Side-chain swaps in a minibinder against a DUF2520 domain-containing protein

The target is a DUF2520 domain-containing protein from unclassified Porticoccaceae.

Target sequence: MSEQMPDQLPAADWPSRSLRLNCVGAGLVGKTLCHLMARHIQLNQVINQSQSSAQQAVDFIGAGRPFGIDSQPLMHLEPADIWMITCPDDLIESVGNKIIQSGRLQPGNIIFHCSGAISSKIFQIPKLADISVASVHPIHSFSDPRSSLESFSGTPCAIEGDPKATKVLDDLFQSIGADLFPIDSESKSLYHASTVMACNYLVSLLELSKMMLSQAGVDHKNHSNPLKGLIEQTLGNYLAGDAQTALTGPISRGDVDTIATHLTALENAPSNWRKVYCSLGNIAADISSKQSLASPQSLQAITKLLNQKDADRKYD

Starting binder sequence: MSDLTPRELFWALYNGLNPEEQSAAVQDLMYGTDDEERAGLERLRERFGLTDDEIATLARFAREARA

The two are predicted to dock like this:
């Protein structure tokens, strides 16, 4: 309904104010970043597929001028110092290439995207063009642009790319409150896999636990997960401390019999349930070995149990 | 003048073009076929009155950009 900002932001008089920025693909991320950046740089064109979508983004941002790719030839893109590509990940390469091939980027220009999954090297820059590339990935949920404006300050942002670009972008993102840290472009896949593990696969783990409760006959009249408090406390303990202070339960205690009983209970469940239990159990055993609560003998017995299924699969 | 590197010459001429000409110059010289490059170089020659030496310099720019 009322997604537009009530007032246009006033221009800020800062040294970086002399730089011009064009934003391409101003969705949830782009609208938020443009709104925050508008008082620190000259926000120029806000470029979306359609004119109406670009206008809606400008209305939210309170600055910039809309440009619809469907409505105008790309040769009418205006010069800028910085080209921010915030379209969805699957469009970054095709949209970025269209912008680069438009002939509107000039020597010294910077083009960057905000994906945590895609290398800045995805941009194919012609030799002798003297265009710098980078990527800045905010580790932040942008599902609601208005709340994102309030929560963005302090956001960790992974940065990688050409030094000329990262130097400028470091200053720009710091001006809106980002906490930047460099990553190695060559290790970006592992960086992204770590975020997927911590966030997406947390959902998978919790859903698996819920399915196990259901198979164990837990009939819950409430809509809430009966483990909610335990989950929240466990995450809180881990984040406030480390793995050694947060890990509890049978592996932490060296309770071989409990692990054996769990594995027996999993024999009639889908095989991927046991595989996940055992894979995580082996990591927990490594953590437990550093706690010095369980004996080495008990941990050796536990890991033997957790790995026994692999030896039995030779003839399946 | 003729003291400019291939890159310096191309971008100096680019700044004197309107947006349609700018896009065409980039497309012809950096992304074009040999025929498109030749046509683009001739358009620049006519537009700015370029010498044969300046055209040769721009041809080097185009080949390096596409390499």
């Amino acid at each position: 309904m009322s997604e537009q900002m009530p007032d246009q932001l006033p221009a800020a008089d800062w040294p970086s104010r002399s730089l011009r920025l064009n934003c391409v693909g101003a969705g949830l991320v782009g609208k938020t970043l443009c709104h925050l950046m508008a008082r620190h740089i000259q926000l120029n064109q806000v470029i979306n597929q359609s004119q109406s979508s670009a206008q809606q983004a400008v209305d939210f941002i309170g600055a910039g001028r809309p440009f619809g790719i469907d409505s105008q030839p790309l040769m009418h893109l205006e010069p800028a110092d910085i080209w921010m590509i915030t379209c969805p990940d699957d469009l970054i390469e095709s949209v970025g290439n269209k912008i680069i091939q438009s002939g509107r980027l000039q020597p010294g220009n910077i083009i960057f995207h905000c994906s945590g999954a895609i290398s800045s090297k995805i941009f194919q820059i012609p030799k002798l063009a003297d265009i710098s590339v980078a990527s800045v990935h905010p580790i932040h949920s942008f599902s609601d642009p208005r709340s994102s404006l309030e929560s963005f300050s302090g956001t960790p942002c992974a940065i990688e790319g050409d030094p000329k670009a990262t130097k400028v972008l470091d200053d720009l993102f710091q001006s809106i409150g980002a906490d930047l840290f460099p990553i190695d472009s060559e290790s970006k896949s592992l960086y992204h896999a770590s975020t997927v593990m911590a966030c997406n696969y947390l959902v998978s783990l919790l859903e698996l636990s819920k399915m196990m409760l259901s198979q164990a006959g837990v009939d819950h009249k409430n809509h809430s997960n009966p483990l909610k408090g335990l989950i929240e406390q466990t995450l809180g303990n881990y984040l406030a401390g480390d793995a050694q202070t947060a890990l509890t339960g049978p592996i932490s205690r060296g309770d071989v019999d409990t692990i054996a009983t769990h594995l027996t209970a999993l024999e009639n469940a889908p095989s991927n349930w046991r595989k996940v239990y055992c894979s995580l159990g082996n990591i927990a055993a490594d953590i437990s070995s550093k706690q010095s609560l369980a004996s080495p003998q008990s941990l050796q017995a536990i890991t033997k149990l957790l790995n026994q299924k692999d030896a039995d699969r030779k003839y399946d | 003048m003729s003291d400019l590197t291939p890159r310096e010459l191309f971008w100096a001429l680019y700044n004197g073009l309107n947006p349609e000409e700018q896009s065409a110059a980039v497309q012809d010289l950096m992304y074009g076929t040999d025929d498109e490059e030749r046509a683009g170089l001739e358009r620049l020659r006519e537009r700015f009155g370029l010498t044969d030496d300046e055209i040769a310099t721009l041809a080097r720019f185009a080949r390096e950009a596409r390499a």

Every structure here is computed, and every statement about binding rests on a prediction for the interface rather than a measurement.

What happens when the starting binder takes E20H and Q27N, given that E20 rests against the target's M75 and Q27 grazes its Q101? Predicted affinity decreases sharply, and the start remains the working design. The variant cannot be placed reliably on the target, so its contacts are unknown. Lost charge at 20 or shorter reach at 27 could be responsible.

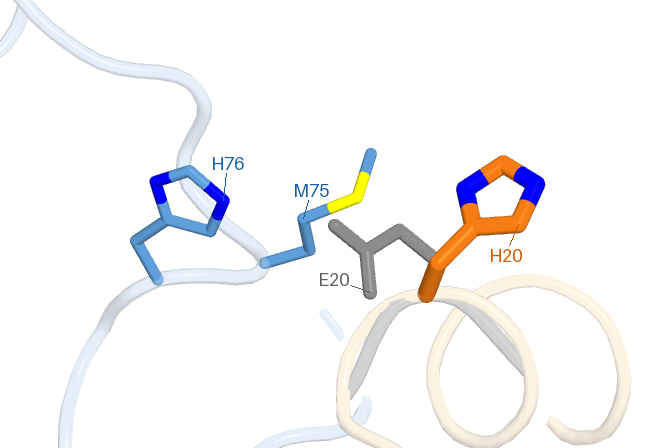
E20H near the target's M75 and H76, with the old side chain gray, the new one orange and target residues blue. Each close-up shows one of several predicted models, with close polar atoms joined by dashes; a bond that most other predictions lack is treated as absent in the text.

How does A65D fare, where the alanine on the binder's fourth helix only brushes the target's P126 and K127? This swap alone brings a large decrease in predicted affinity and is dropped. No dependable binding arrangement emerges. Although a nearby lysine might seem to invite an acid, aspartate may be too large or too costly to strip of water here.

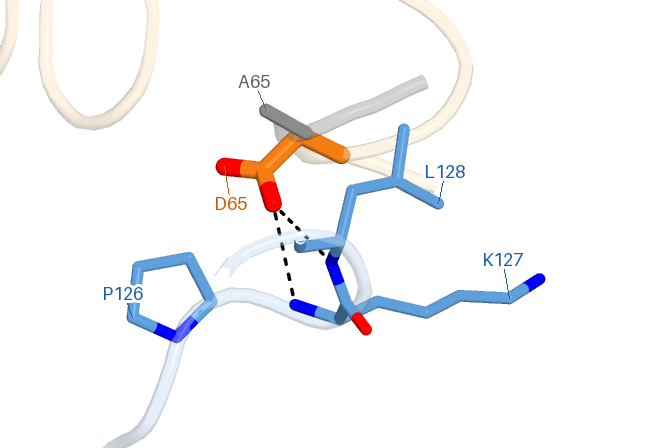
A65D beside the target's P126, K127 and L128.

Binder residue Y14 hydrogen-bonds to the backbone of the target's G103 and lies against Q106, while binder Q22 hydrogen-bonds to R104. What follows from Y14F with Q22N? Predicted affinity falls steeply, and both are discarded. The modelled complex is uncertain. Phenylalanine lacks tyrosine's hydroxyl and asparagine is shorter than glutamine, so either hydrogen bond could be lost.

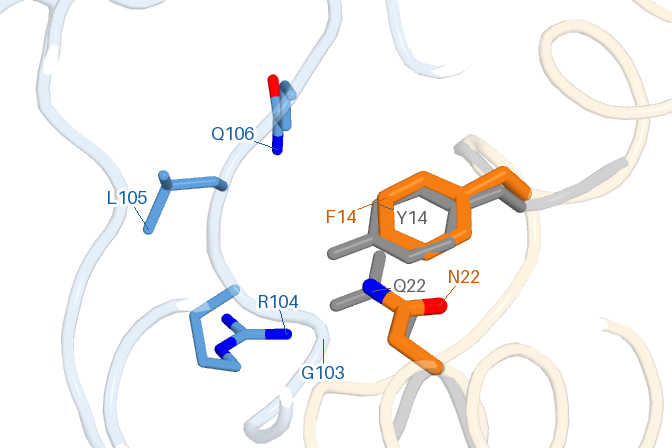
Y14F and Q22N with the target's G103, R104 and Q106.

What about Q22D with V26M, changing the partner of the target's R104 and the valine that sits against its G103? The pair is rejected after a large decrease in predicted affinity, with no trustworthy structure to inspect. Aspartate complements arginine in charge but may not reach it, and methionine may crowd the close approach that a glycine allows.

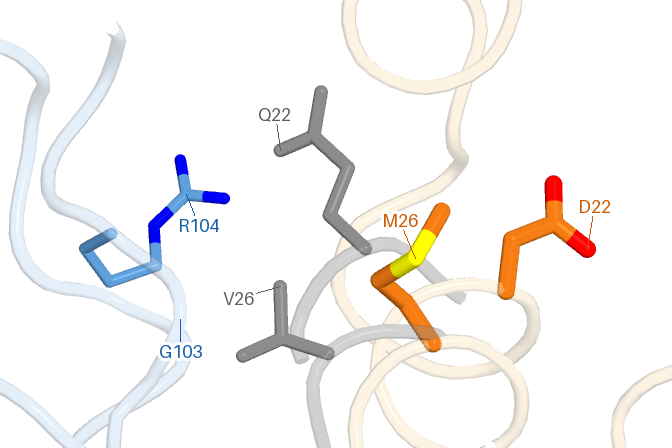
Q22D and V26M near the target's G103 and R104.

On the binder's first helix, R7 leans on the target's L128. What does R7N do? Predicted affinity is essentially unchanged, and the working design keeps R7. The shorter asparagine makes only glancing contact with L128, which suggests that arginine's packing there contributes little.

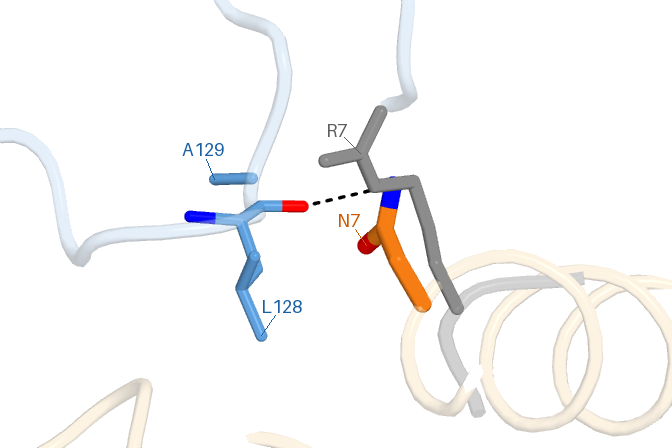
R7N beside the target's L128 and A129.

Suppose R7L replaces that same neighbor of L128, and P19Y replaces a binder proline lying against the target's R104. How does the design respond? A steep decrease in predicted affinity rules the pair out, and the binder's placement becomes doubtful. Since position 7 tolerates asparagine, suspicion leans toward the bulky tyrosine replacing a rigid proline at the start of the second helix, though neither swap is tested alone.

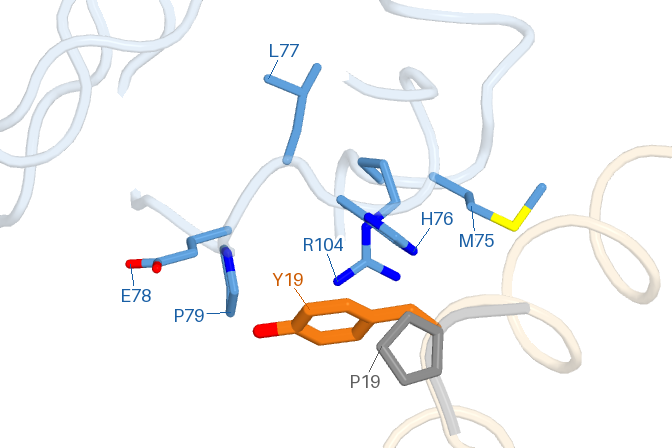
P19Y near the target's M75 through P79 and R104.

What comes of Y14F together with Y31L, when the first tyrosine contacts the target's G103 backbone and Q106, and the second lies against its Q101 and P126? Predicted affinity decreases greatly, so both tyrosines stay. The new contacts cannot be read with confidence. The pair removes a hydroxyl at 14 and a flat ring at 31, and either loss might matter.

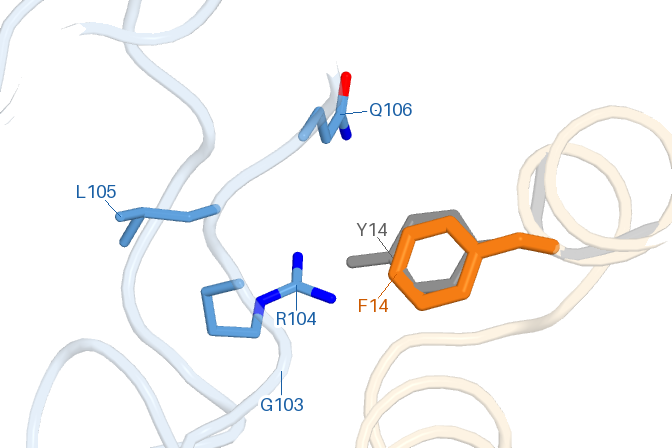
Y14F with the target's G103, R104, L105 and Q106.

Binder S23 hydrogen-bonds to the backbone of the target's S102, and binder A65 skims P126 and K127. What is the effect of S23Y with A65F? Predicted affinity drops far below that of the working design, which stands. No convincing complex is found. Both swaps put large rings in place of small side chains, plausibly holding the binder away from the target's backbone.

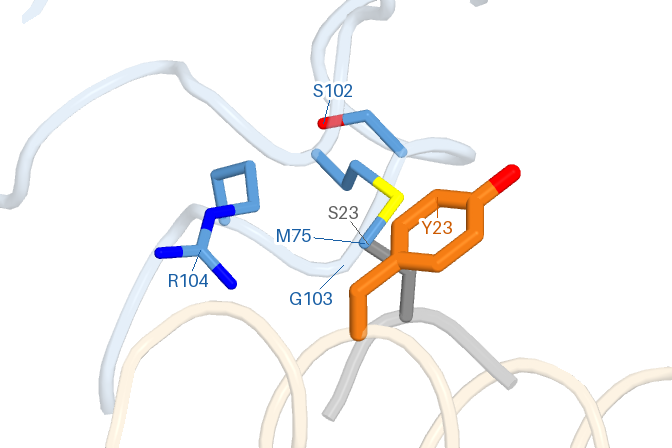
S23Y among the target's M75, S102, G103 and R104.

How do Y14W and A67V compare, replacing the tyrosine at the target's G103 and Q106 and the binder's terminal alanine, which lightly touches K127? Predicted affinity decreases, and neither is kept. Again the docking is unreliable. Tryptophan can donate a hydrogen bond, but its different geometry may miss the G103 backbone. A cost from the valine cannot be excluded.

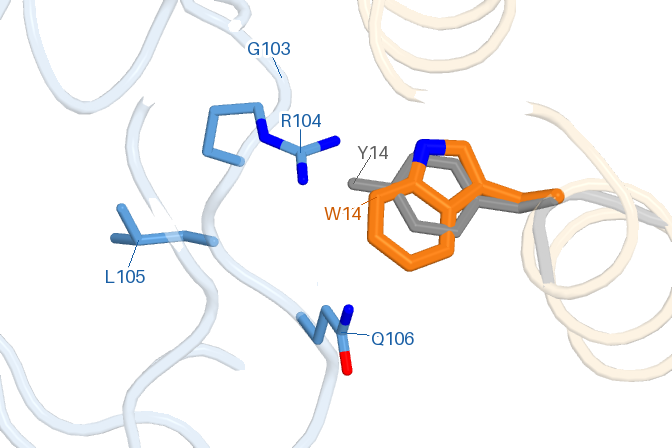
Y14W with the target's G103 through Q106.

What does Y31F alone do to the binder's ring against the target's Q101 and P126? Predicted affinity increases, and this variant becomes the working design. F31 keeps both contacts, and elsewhere the backbone of binder A65 gains a hydrogen bond with the backbone of target K127. The ring apparently supplies the useful packing, and removing the hydroxyl may let the binder settle more closely.

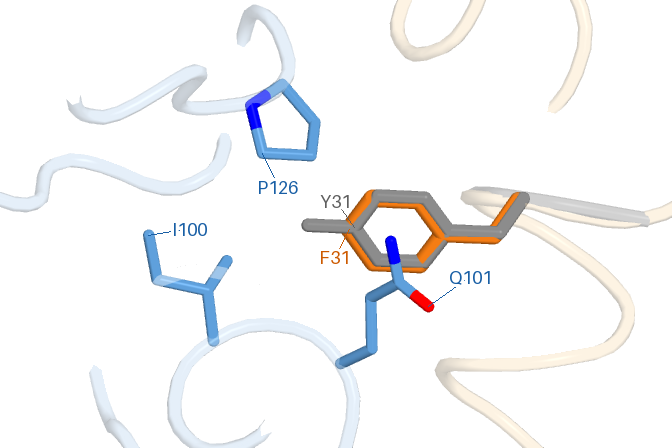
Y31F beside the target's I100, Q101 and P126.

Binder W11 now lies against the target's P107 and hydrogen-bonds to the L128 backbone, while F31 covers Q101 and P126. What happens with W11V and F31R? There is a large decrease in predicted affinity, and both aromatic residues are retained. The variant has no well-defined position on the target. Valine offers neither tryptophan's broad surface nor its ring NH, and charged arginine may suit the proline contact poorly.

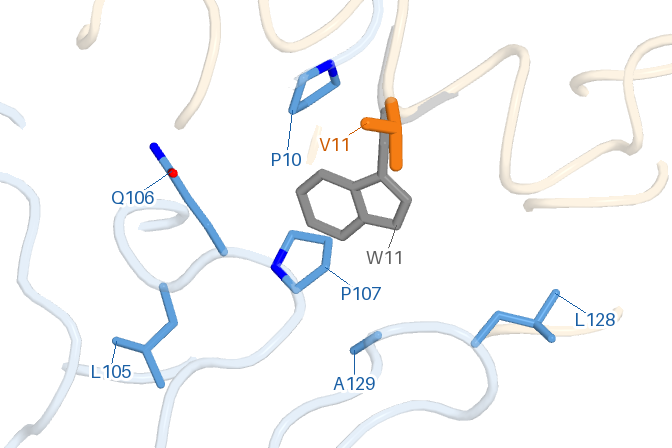
W11V near the target's Q106, P107, L128 and A129.

What if F31M changes the contact with the target's Q101 and P126, while F48L alters a residue on the binder's third helix with no lasting target contact? Predicted affinity decreases markedly, and the working design stays as it is. With the complex unresolved, two explanations remain: flexible methionine may pack less well than a ring, or losing F48 may unsettle the binder's own fold.

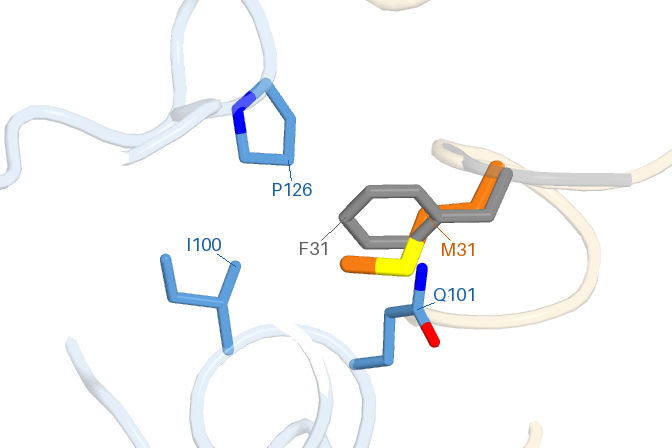
F31M beside the target's I100, Q101 and P126.

Near the binder's C-terminus, E64 presses on the target's L128 and A67 just reaches its K127. How do E64I and A67S turn out? Together they increase predicted affinity, and both join F31 in the working design. I64 still meets L128, and S67 hydrogen-bonds to K127. A nonpolar partner for leucine and a hydroxyl for lysine both make chemical sense, but their contributions cannot be separated.

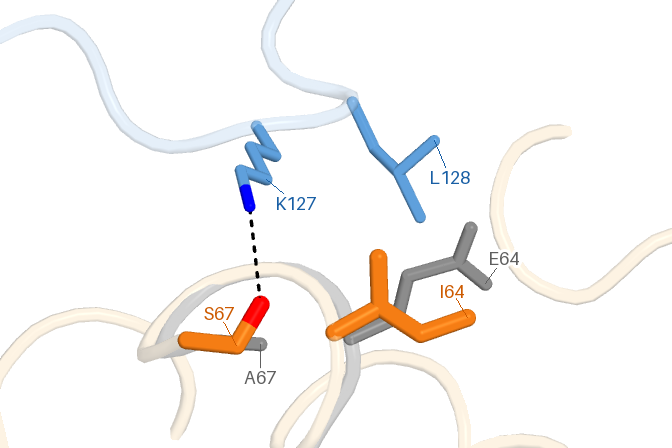
E64I and A67S with the target's K127 and L128.

What results from Q22E and V26Y, at the binder's hydrogen bond to target R104 and its contact with G103? Predicted affinity decreases heavily, so neither carries forward, and the predicted arrangement is too uncertain to interpret. Glutamate preserves glutamine's length and could pair with arginine, making crowding by tyrosine an appealing explanation. Still, the added charge could also be at fault.

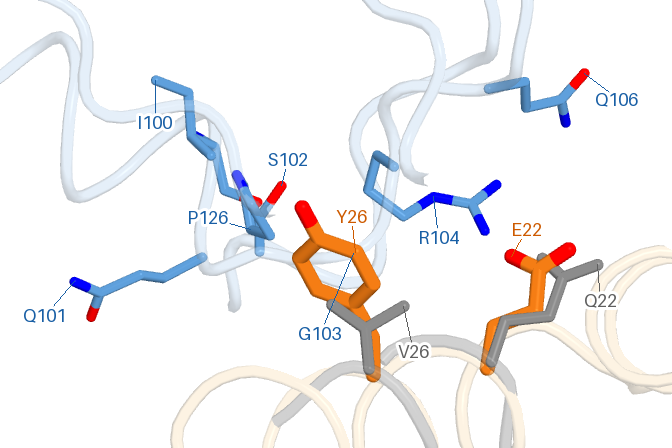
Q22E and V26Y along the target's I100 through R104, with Q106 and P126.

Neither A12 on the binder's first helix nor E54 on its fourth touches the target consistently. What do A12R and E54Q do? Predicted affinity increases, and the working design adopts both. The new residues also lack persistent target contacts, so contacts do not explain the gain. A less negative overall charge or an effect on the binder's fold might contribute.

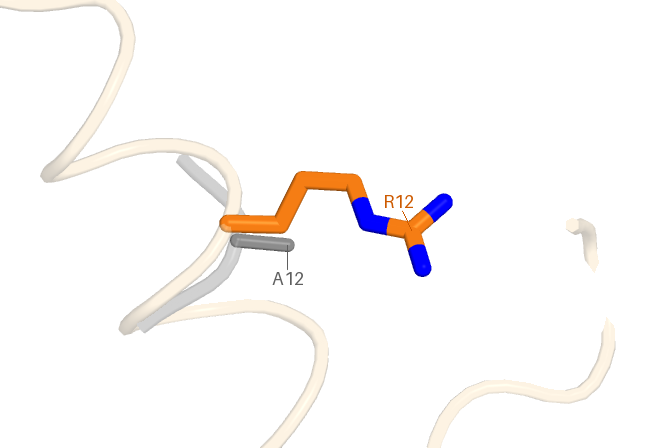
A12R, with no target residue close enough to be drawn.

Binder M30 nestles against the target's P126 and A129, next to F31 on Q101 and P126. What is the result of M30Y with F31S? The decrease in predicted affinity is large, and both swaps are left behind. No credible bound structure is obtained. Serine gives up the ring at 31, and a rigid tyrosine at 30 may not fit the space that methionine fills.

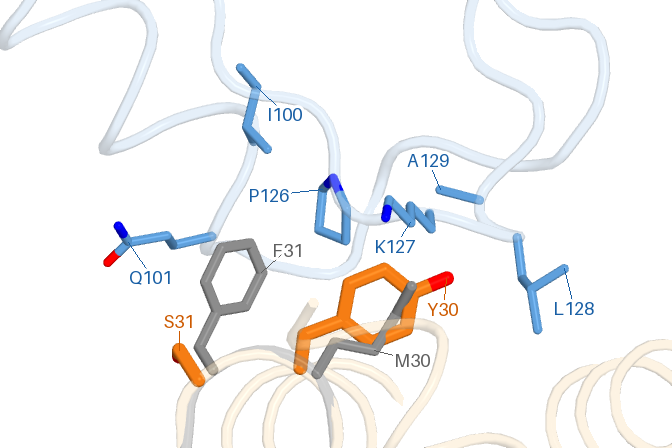
M30Y and F31S near the target's Q101, P126 and A129.

The best design overall carries A12R, Y31F, E54Q, E64I and A67S. Its predicted affinity is far higher than that of the start, and its interface is modelled with confidence.

Final binder sequence: MSDLTPRELFWRLYNGLNPEEQSAAVQDLMFGTDDEERAGLERLRERFGLTDDQIATLARFARIARS

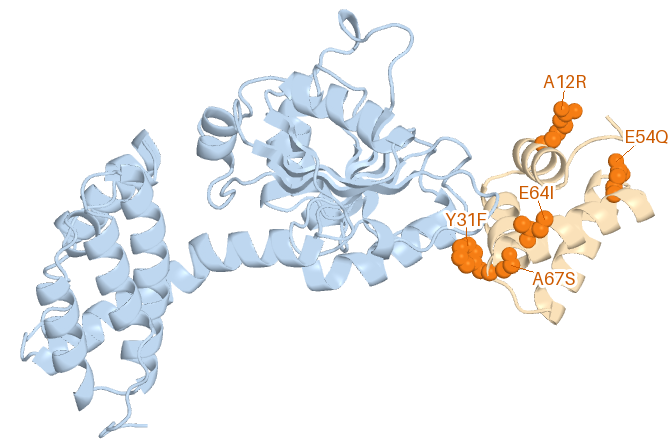
The final complex, with the target pale blue, the binder pale orange and side chains that differ from the start as orange spheres.

Against this target, the predictions favor a binder that engages two stretches, Q101 to P107 and P126 to A129. Along the first, binder Y14, S23 and Q27 hydrogen-bond to the target's backbone at G103, S102 and Q101 respectively, and Q22 hydrogen-bonds to R104. Compact P19 and V26 fit against R104 and G103, with E20 nearby on M75. The favored choice is to keep these polar groups at their present reach and the small residues small, although the evidence comes from paired swaps.

Along the second stretch, the predictions favor mostly nonpolar packing. Binder F31, the only gain traced to a single swap, spans Q101 and P126. M30 covers P126 and A129, F61 and I64 meet L128, and W11 joins P107 to this patch while hydrogen-bonding to the L128 backbone. At the target's K127, small residues are favored, with A65 bonding through its backbone and S67 adding another hydrogen bond. Position 7 tolerates asparagine, and R12 with Q54 appears to help indirectly.

The clearest thing to avoid is aspartate at 65. With less certainty, the predictions also disfavor bulky replacements at 19, 23, 26 and 65, nonaromatic residues at 11 and 31, and changes to Y14 or Q22.